# Nanobody variants at the helix and strand of a plant HMA domain

The target was a heavy-metal-associated (HMA) domain-containing protein from the Pentapetalae group of flowering plants. The sequence used may represent a single domain of it.

Target sequence: MKQKIVMEVSMNSEKCRLKAMKIALVTGVTSVAIEGADRSKVVVIGDGVDSANLAKSLRKKFCCANIETVQSLG

Starting nanobody (VHH): QVQLVESGGGSVQAGGSLRLSCAASGSTSMLAALGWFRQAPGKEREGVAALDRVLDRTYYADSVKGRFTVSLDNAKNTVYLQMNSLKPEDTALYYCAADRTYRVGPLRPENYAYWGQGTQVTVSA

The site on the target comprised a helix face (E14, R17, L18, M21, K22), a strand (T30 to I34) and the loop residues L25, V29 and R39. Nanobody loops CDR1 and CDR2 faced the helix, while CDR3 lay along the strand. Numbering is sequential along each chain and follows no antibody scheme.

All structures and changes in binding were computed, and none was measured in the laboratory. Each design carried one edit and was compared with the parent sequence, meaning the best design up to that point. Residues belong to the nanobody unless assigned to the target.

## CDR1 at the rim and CDR3 along the strand

The first design carried S29V in CDR1, where the serine only grazed target E14. Applied to the parent sequence, the edit was predicted to favor binding, and it was carried forward. The valine rested against target R39, possibly because its methyl groups suited the aliphatic part of the arginine better than a hydroxyl did.

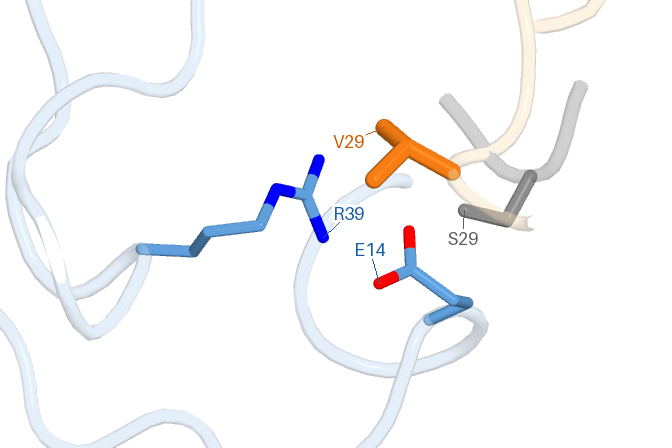
S29V with target E14 and R39, showing the old side chain in gray, the new one in orange and target residues in blue. Throughout, dashed lines are the polar contacts of just the one model drawn; a bond that most other predictions lack is treated as absent in the text.

R103Q replaced a CDR3 arginine that lay against target S31. Relative to the parent sequence, modelled binding was weaker, and the arginine stayed. Glutamine still met target S31, although M30 lost its contact with target E14. The length or charge of arginine may have mattered, but the local contacts did not explain the difference.

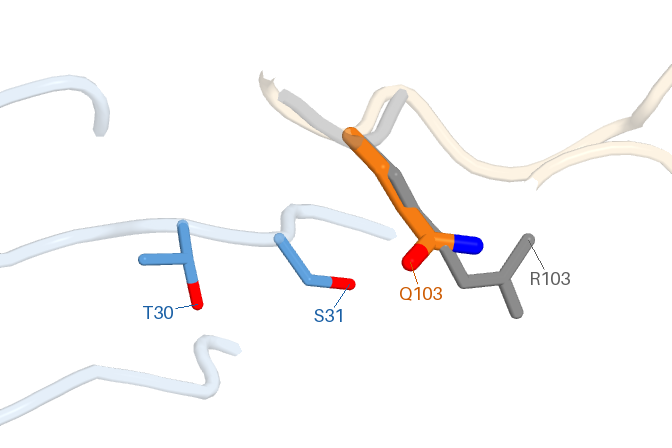
R103Q with target T30 and S31.

V104A shortened a CDR3 residue that both packed against target T30 and formed a backbone-to-backbone hydrogen bond with it. We read the prediction as a large loss for binding, and valine was retained. Alanine preserved the hydrogen bond but not the packing, suggesting that backbone pairing here needed the support of a nonpolar side chain.

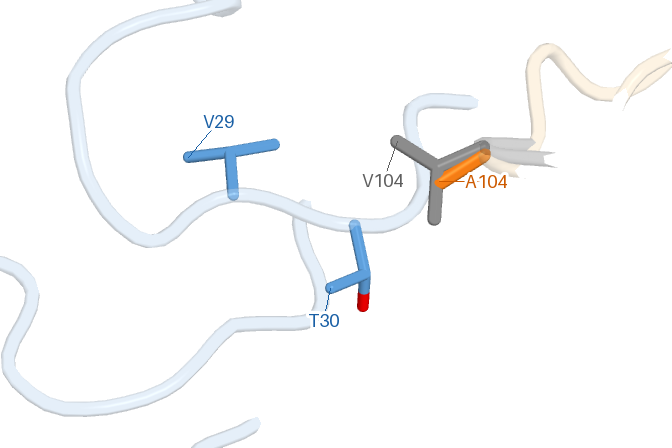
V104A with target V29 and T30.

Y102M exchanged a CDR3 tyrosine that contacted target L25 and V32 and paired with the latter through a backbone hydrogen bond. Introduced into the parent sequence, it was predicted to disfavor binding strongly and was dropped. The complex could not be modelled with confidence, so no new contacts were assigned. A flexible chain, though hydrophobic, may have been a poor substitute for a flat ring.

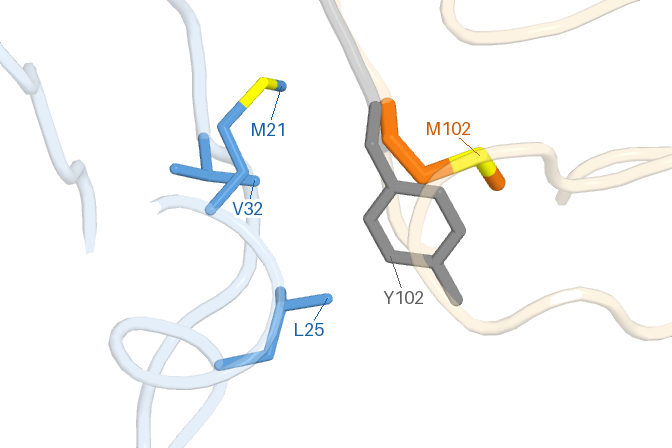
Y102M with target M21, L25 and V32.

Y102N placed a small amide where the same tyrosine met target L25 and V32. Predicted binding was far weaker than that of the parent sequence, which was kept. Again no reliable placement emerged. Asparagine presumably offered too little nonpolar surface to these aliphatic neighbors.

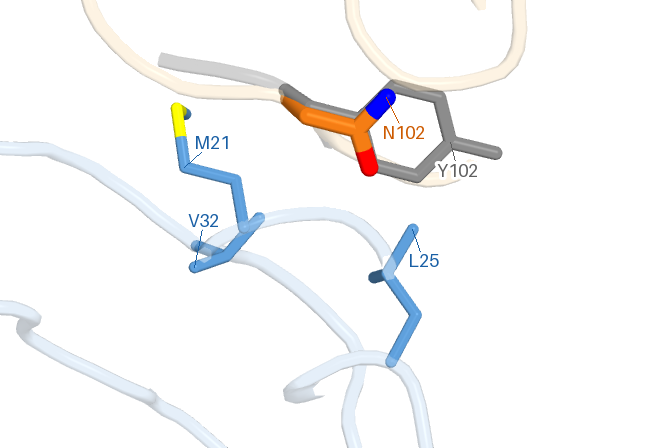
Y102N with target M21, L25 and V32.

## CDR2 and CDR3 around target L25 and the strand

L55Y altered a CDR2 leucine that rested on target L25. As modelled, this was a loss for binding, and leucine remained. Tyrosine reached target K22 as well as L25, so the contacts alone did not account for the result. Its rigid ring and hydroxyl may have fitted this surface less well than leucine did.

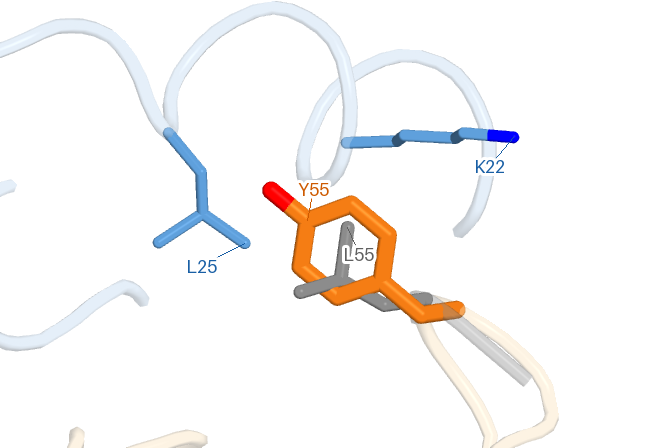
L55Y with target K22 and L25.

T101F put an aromatic ring in place of the CDR3 threonine that sat against target A33. In the parent sequence, the edit was computed to disfavor binding strongly and was not kept. Phenylalanine spread over target S31, V32, A33, V43 and I45. Elsewhere, M30 reached target I34 and R100 formed a salt bridge with target E35, while R103 left target S31. The bulky ring may have disturbed the seating of CDR3 at a cost that the added contacts did not repay.

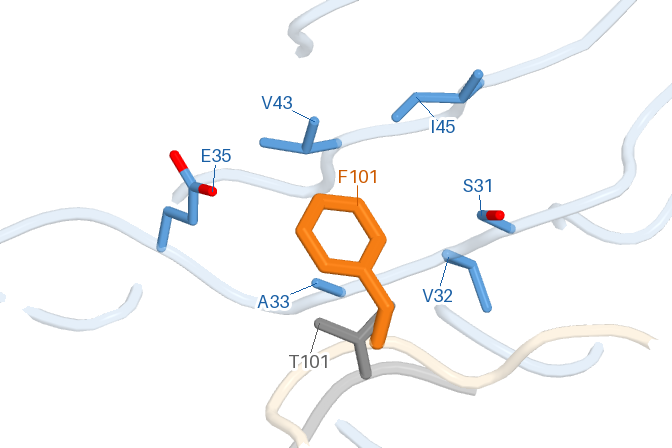
T101F with target S31, V32, A33, E35, V43 and I45.

Y102T substituted a short, β-branched residue for the tyrosine lying on target L25 and V32. Against the parent sequence, expected binding was far weaker, and the design was set aside. Threonine kept the backbone bond and the contact with target L25, but no longer packed against target V32, and V104 lost both its packing and its hydrogen bond at target T30. Salt bridges appeared from R53 to target E14 and from R100 to target E35, and M30 met target I34. These evidently did not compensate for a looser hold on the strand.

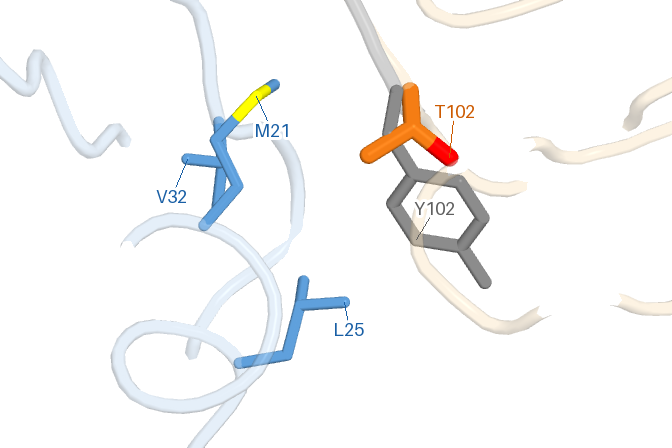
Y102T with target M21, L25 and V32.

V54I enlarged a CDR2 valine nestled among target M21, K22 and L25. The prediction amounted to a loss for binding, so valine was kept. Isoleucine touched the same residues, and the contacts offered no explanation. One possibility was that valine already filled the available space.

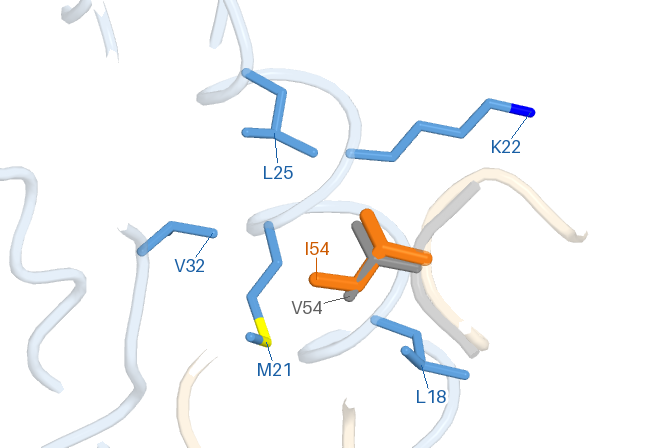
V54I with target L18, M21, K22, L25 and V32.

Y102V presented a small hydrophobic side chain where tyrosine had covered target L25 and V32. Applied to the parent sequence, it heavily disfavored predicted binding and was discarded. The nanobody had no dependable modelled position. As with methionine, hydrophobic character alone appeared insufficient.

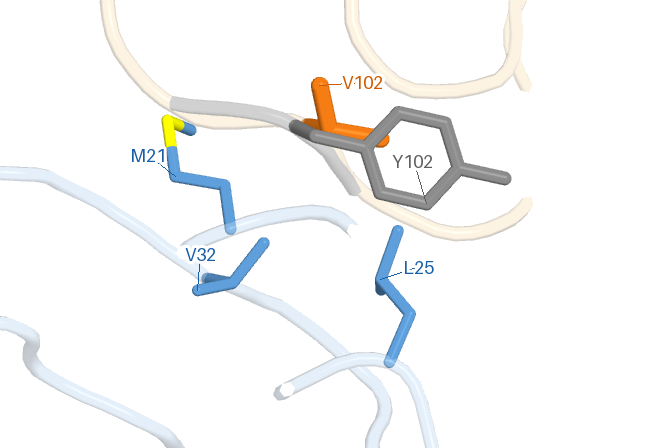
Y102V with target M21, L25 and V32.

Y102K brought a positive charge to the tyrosine's place beside target L25 and V32. Computed binding was far weaker than for the parent sequence, which stood unchanged. The nanobody shifted on the target, leaving lysine only brushing target T30 and S31. M30 came away from target E14 and L18, and T101 from target A33. The nonpolar patch probably accommodated a charged, flexible chain poorly.

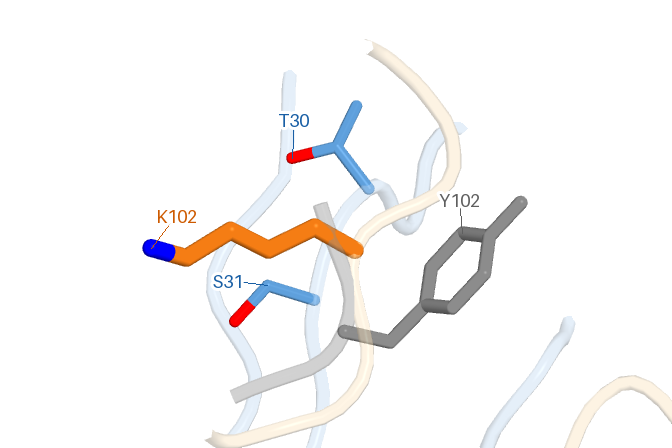
Y102K with target T30 and S31, the previous binder superimposed on the new pose.

V54Q introduced a polar amide at the valine contacting target M21, K22 and L25. We took the prediction as a major loss for binding, and the edit was not retained. No trustworthy complex was obtained. Glutamine is longer than valine and costly to bury without hydrogen-bond partners, and either property could have mattered.

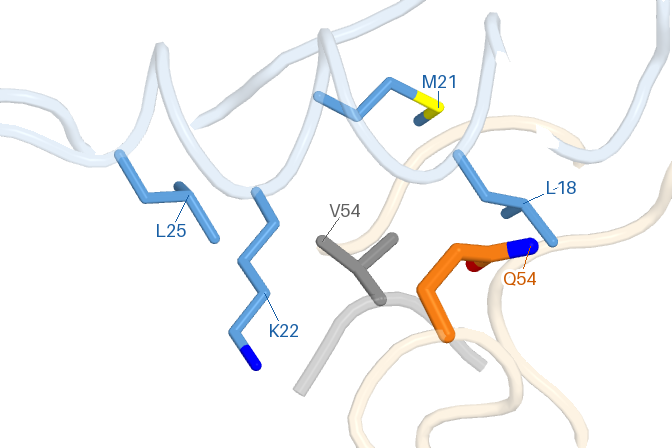
V54Q with target L18, M21, K22 and L25, the variant superimposed on the earlier design's pose.

## The helix face and its border with the strand

M30Y changed a CDR1 methionine that lay across target E14 and L18. Made in the parent sequence, it was predicted to disfavor binding, and methionine stayed. Tyrosine contacted target R39 in place of those helix residues, suggesting that the ring did not settle where an aliphatic chain could.

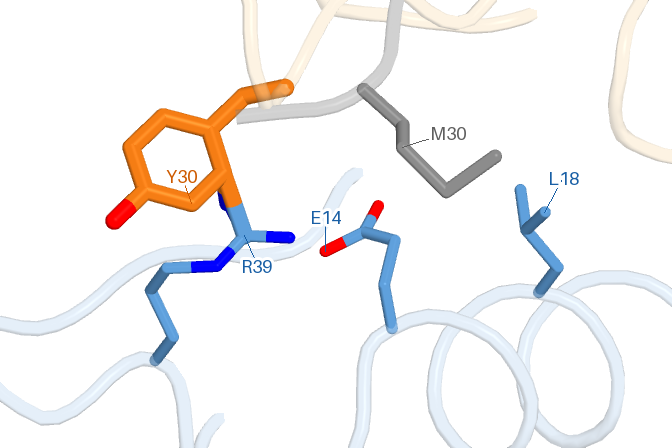
M30Y with target E14, L18 and R39.

Y102W installed an indole in place of the phenol ring on target L25 and V32. Compared with the parent sequence, modelled binding was stronger, and the edit was carried forward alongside S29V. Tryptophan preserved those contacts and the backbone bond to target V32, and extended onto target T30 and S31. A broad aromatic face probably spanned the gap between target L25 and the strand, which would also explain why every nonaromatic replacement had fared poorly.

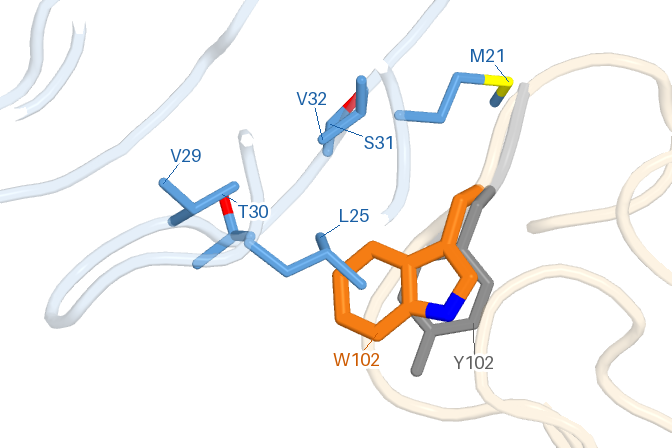
Y102W with target M21, L25, V29, T30, S31 and V32.

M30L replaced the methionine, which in the updated parent sequence touched target L18 and M21 and made a backbone hydrogen bond to target E14. By our reading, the edit made little difference to predicted binding, and it was not adopted. Leucine reproduced these interactions, so either aliphatic side chain seemed adequate on this part of the helix.

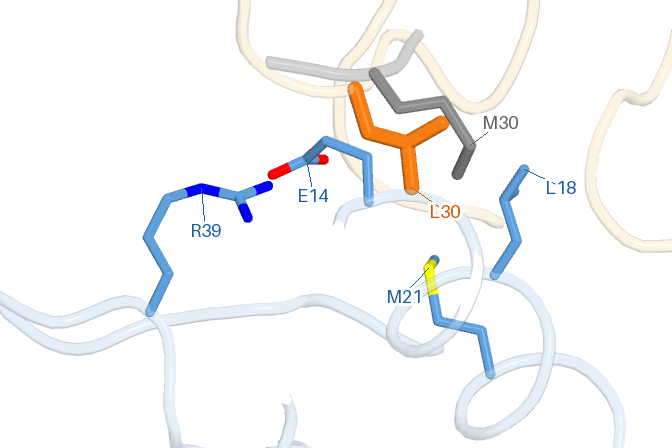
M30L with target E14, L18, M21 and R39.

V54Q was also made in the W102 background, where the valine contacted target L18, M21 and K22. Applied to this parent sequence, it was predicted to disfavor binding strongly and was dropped. The placement was again uncertain. The apparent preference for a compact nonpolar residue thus held with either aromatic at position 102.

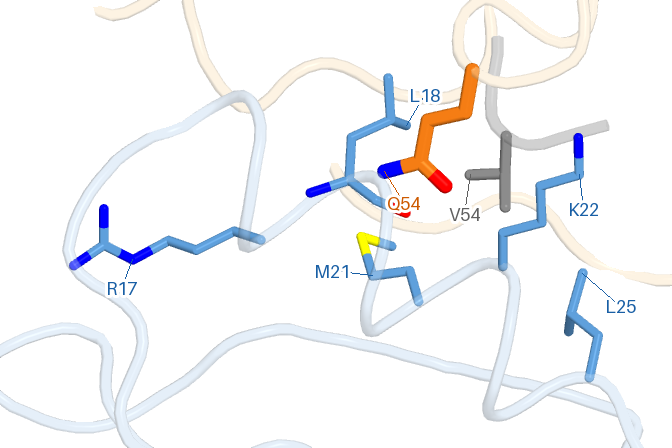
V54Q with target R17, L18, M21, K22 and L25, the variant superimposed on the earlier design's pose.

L55I moved the branch point of the CDR2 side chain resting on target L25. Predicted binding was weaker than for the parent sequence, so leucine was kept. Isoleucine made only glancing contact with target L25. Together with the tyrosine design, this suggested that the shape of leucine mattered more than bulk or hydrophobicity alone.

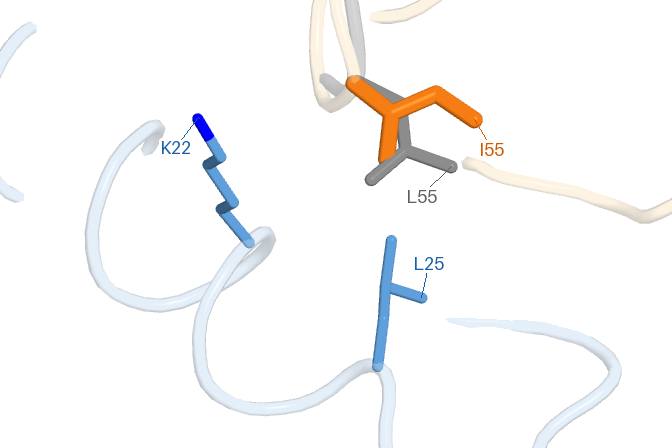
L55I with target K22 and L25.

W102L exchanged the tryptophan that covered target L25, T30, S31 and V32. The model indicated a large loss for binding, and tryptophan remained. Leucine still touched target L25 and held the backbone bond to target V32, but gave up the packing along the strand. It presumably lacked the reach and flat surface to engage both regions.

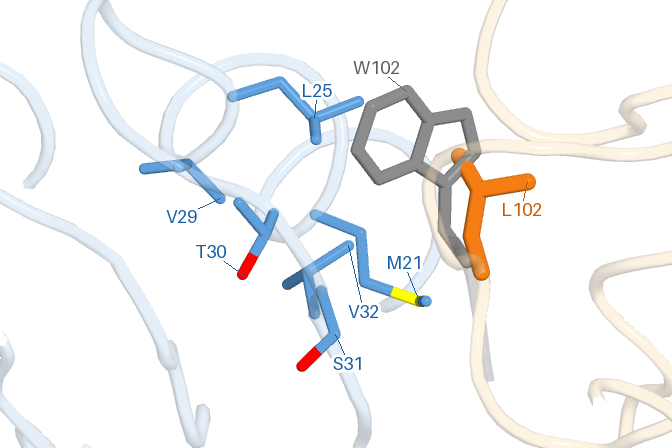
W102L with target M21, L25, V29, T30, S31 and V32.

A32V enlarged a CDR1 alanine that scarcely reached target M21. Added to the parent sequence, it was predicted to favor binding and was carried forward. The valine packed against target L18 and M21, probably filling space over the nonpolar face of the helix. M30 also gained target R17, and R53 both contacted target L18 and formed a salt bridge with target E14. W102 lost its packing against target S31 and V32, so the benefit may have reflected a wider adjustment of the interface.

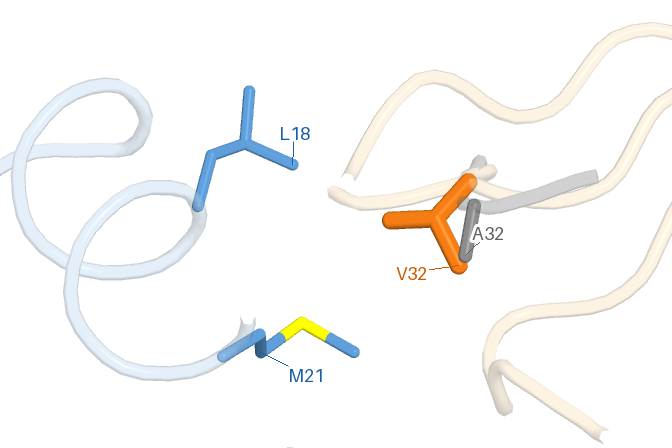
A32V with target L18 and M21.

## The assembled interface

The best design overall was S29V + A32V + Y102W. It was predicted to bind far better than the starting nanobody, and its interface was modelled with confidence.

Final sequence: QVQLVESGGGSVQAGGSLRLSCAASGSTVMLVALGWFRQAPGKEREGVAALDRVLDRTYYADSVKGRFTVSLDNAKNTVYLQMNSLKPEDTALYYCAADRTWRVGPLRPENYAYWGQGTQVTVSA

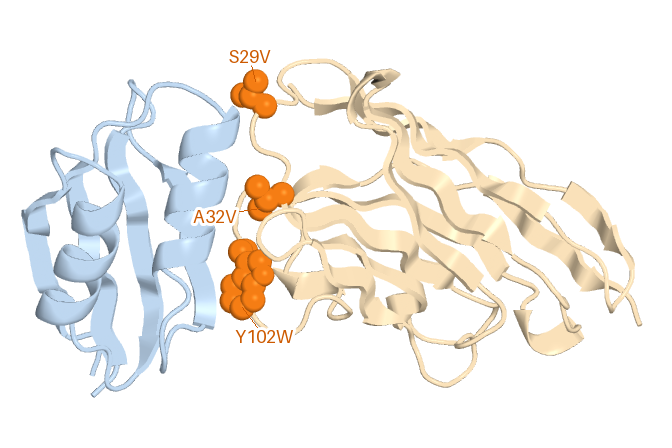
The whole final complex, with the target in pale blue, the binder in pale orange and side chains that differ from the start as orange spheres.

Along the target strand, the predictions favored backbone pairing supported by side-chain packing. Position 102 called for a large aromatic residue, with tryptophan preferred to tyrosine. In the final model, W102 lay against target L25 and T30 and paired with the backbone of target V32. Around it, the preferred residues were a small threonine at 101 over target A33, arginine at 103 beside target S31, and valine at 104, which packed against and hydrogen-bonded to target T30.

On the helix side, the predictions favored closely fitted aliphatic residues: methionine or leucine at 30, valine at 32 against target L18 and M21, valine at 54 against target M21 and K22, and leucine at 55 against target K22 and L25. R53 added a salt bridge to target E14, although no edit tested it directly. Valine was preferred to serine at 29, but was not among the final interface contacts.

The changes that cost most in predicted binding were a nonaromatic residue at 102, phenylalanine at 101, alanine at 104 and glutamine at 54. Smaller but clear penalties followed tyrosine at 30 or 55, isoleucine at 54 or 55, and glutamine at 103. Overall, the models favored side chains shaped to the local surface, and neither wider contact nor added salt bridges ensured an improvement.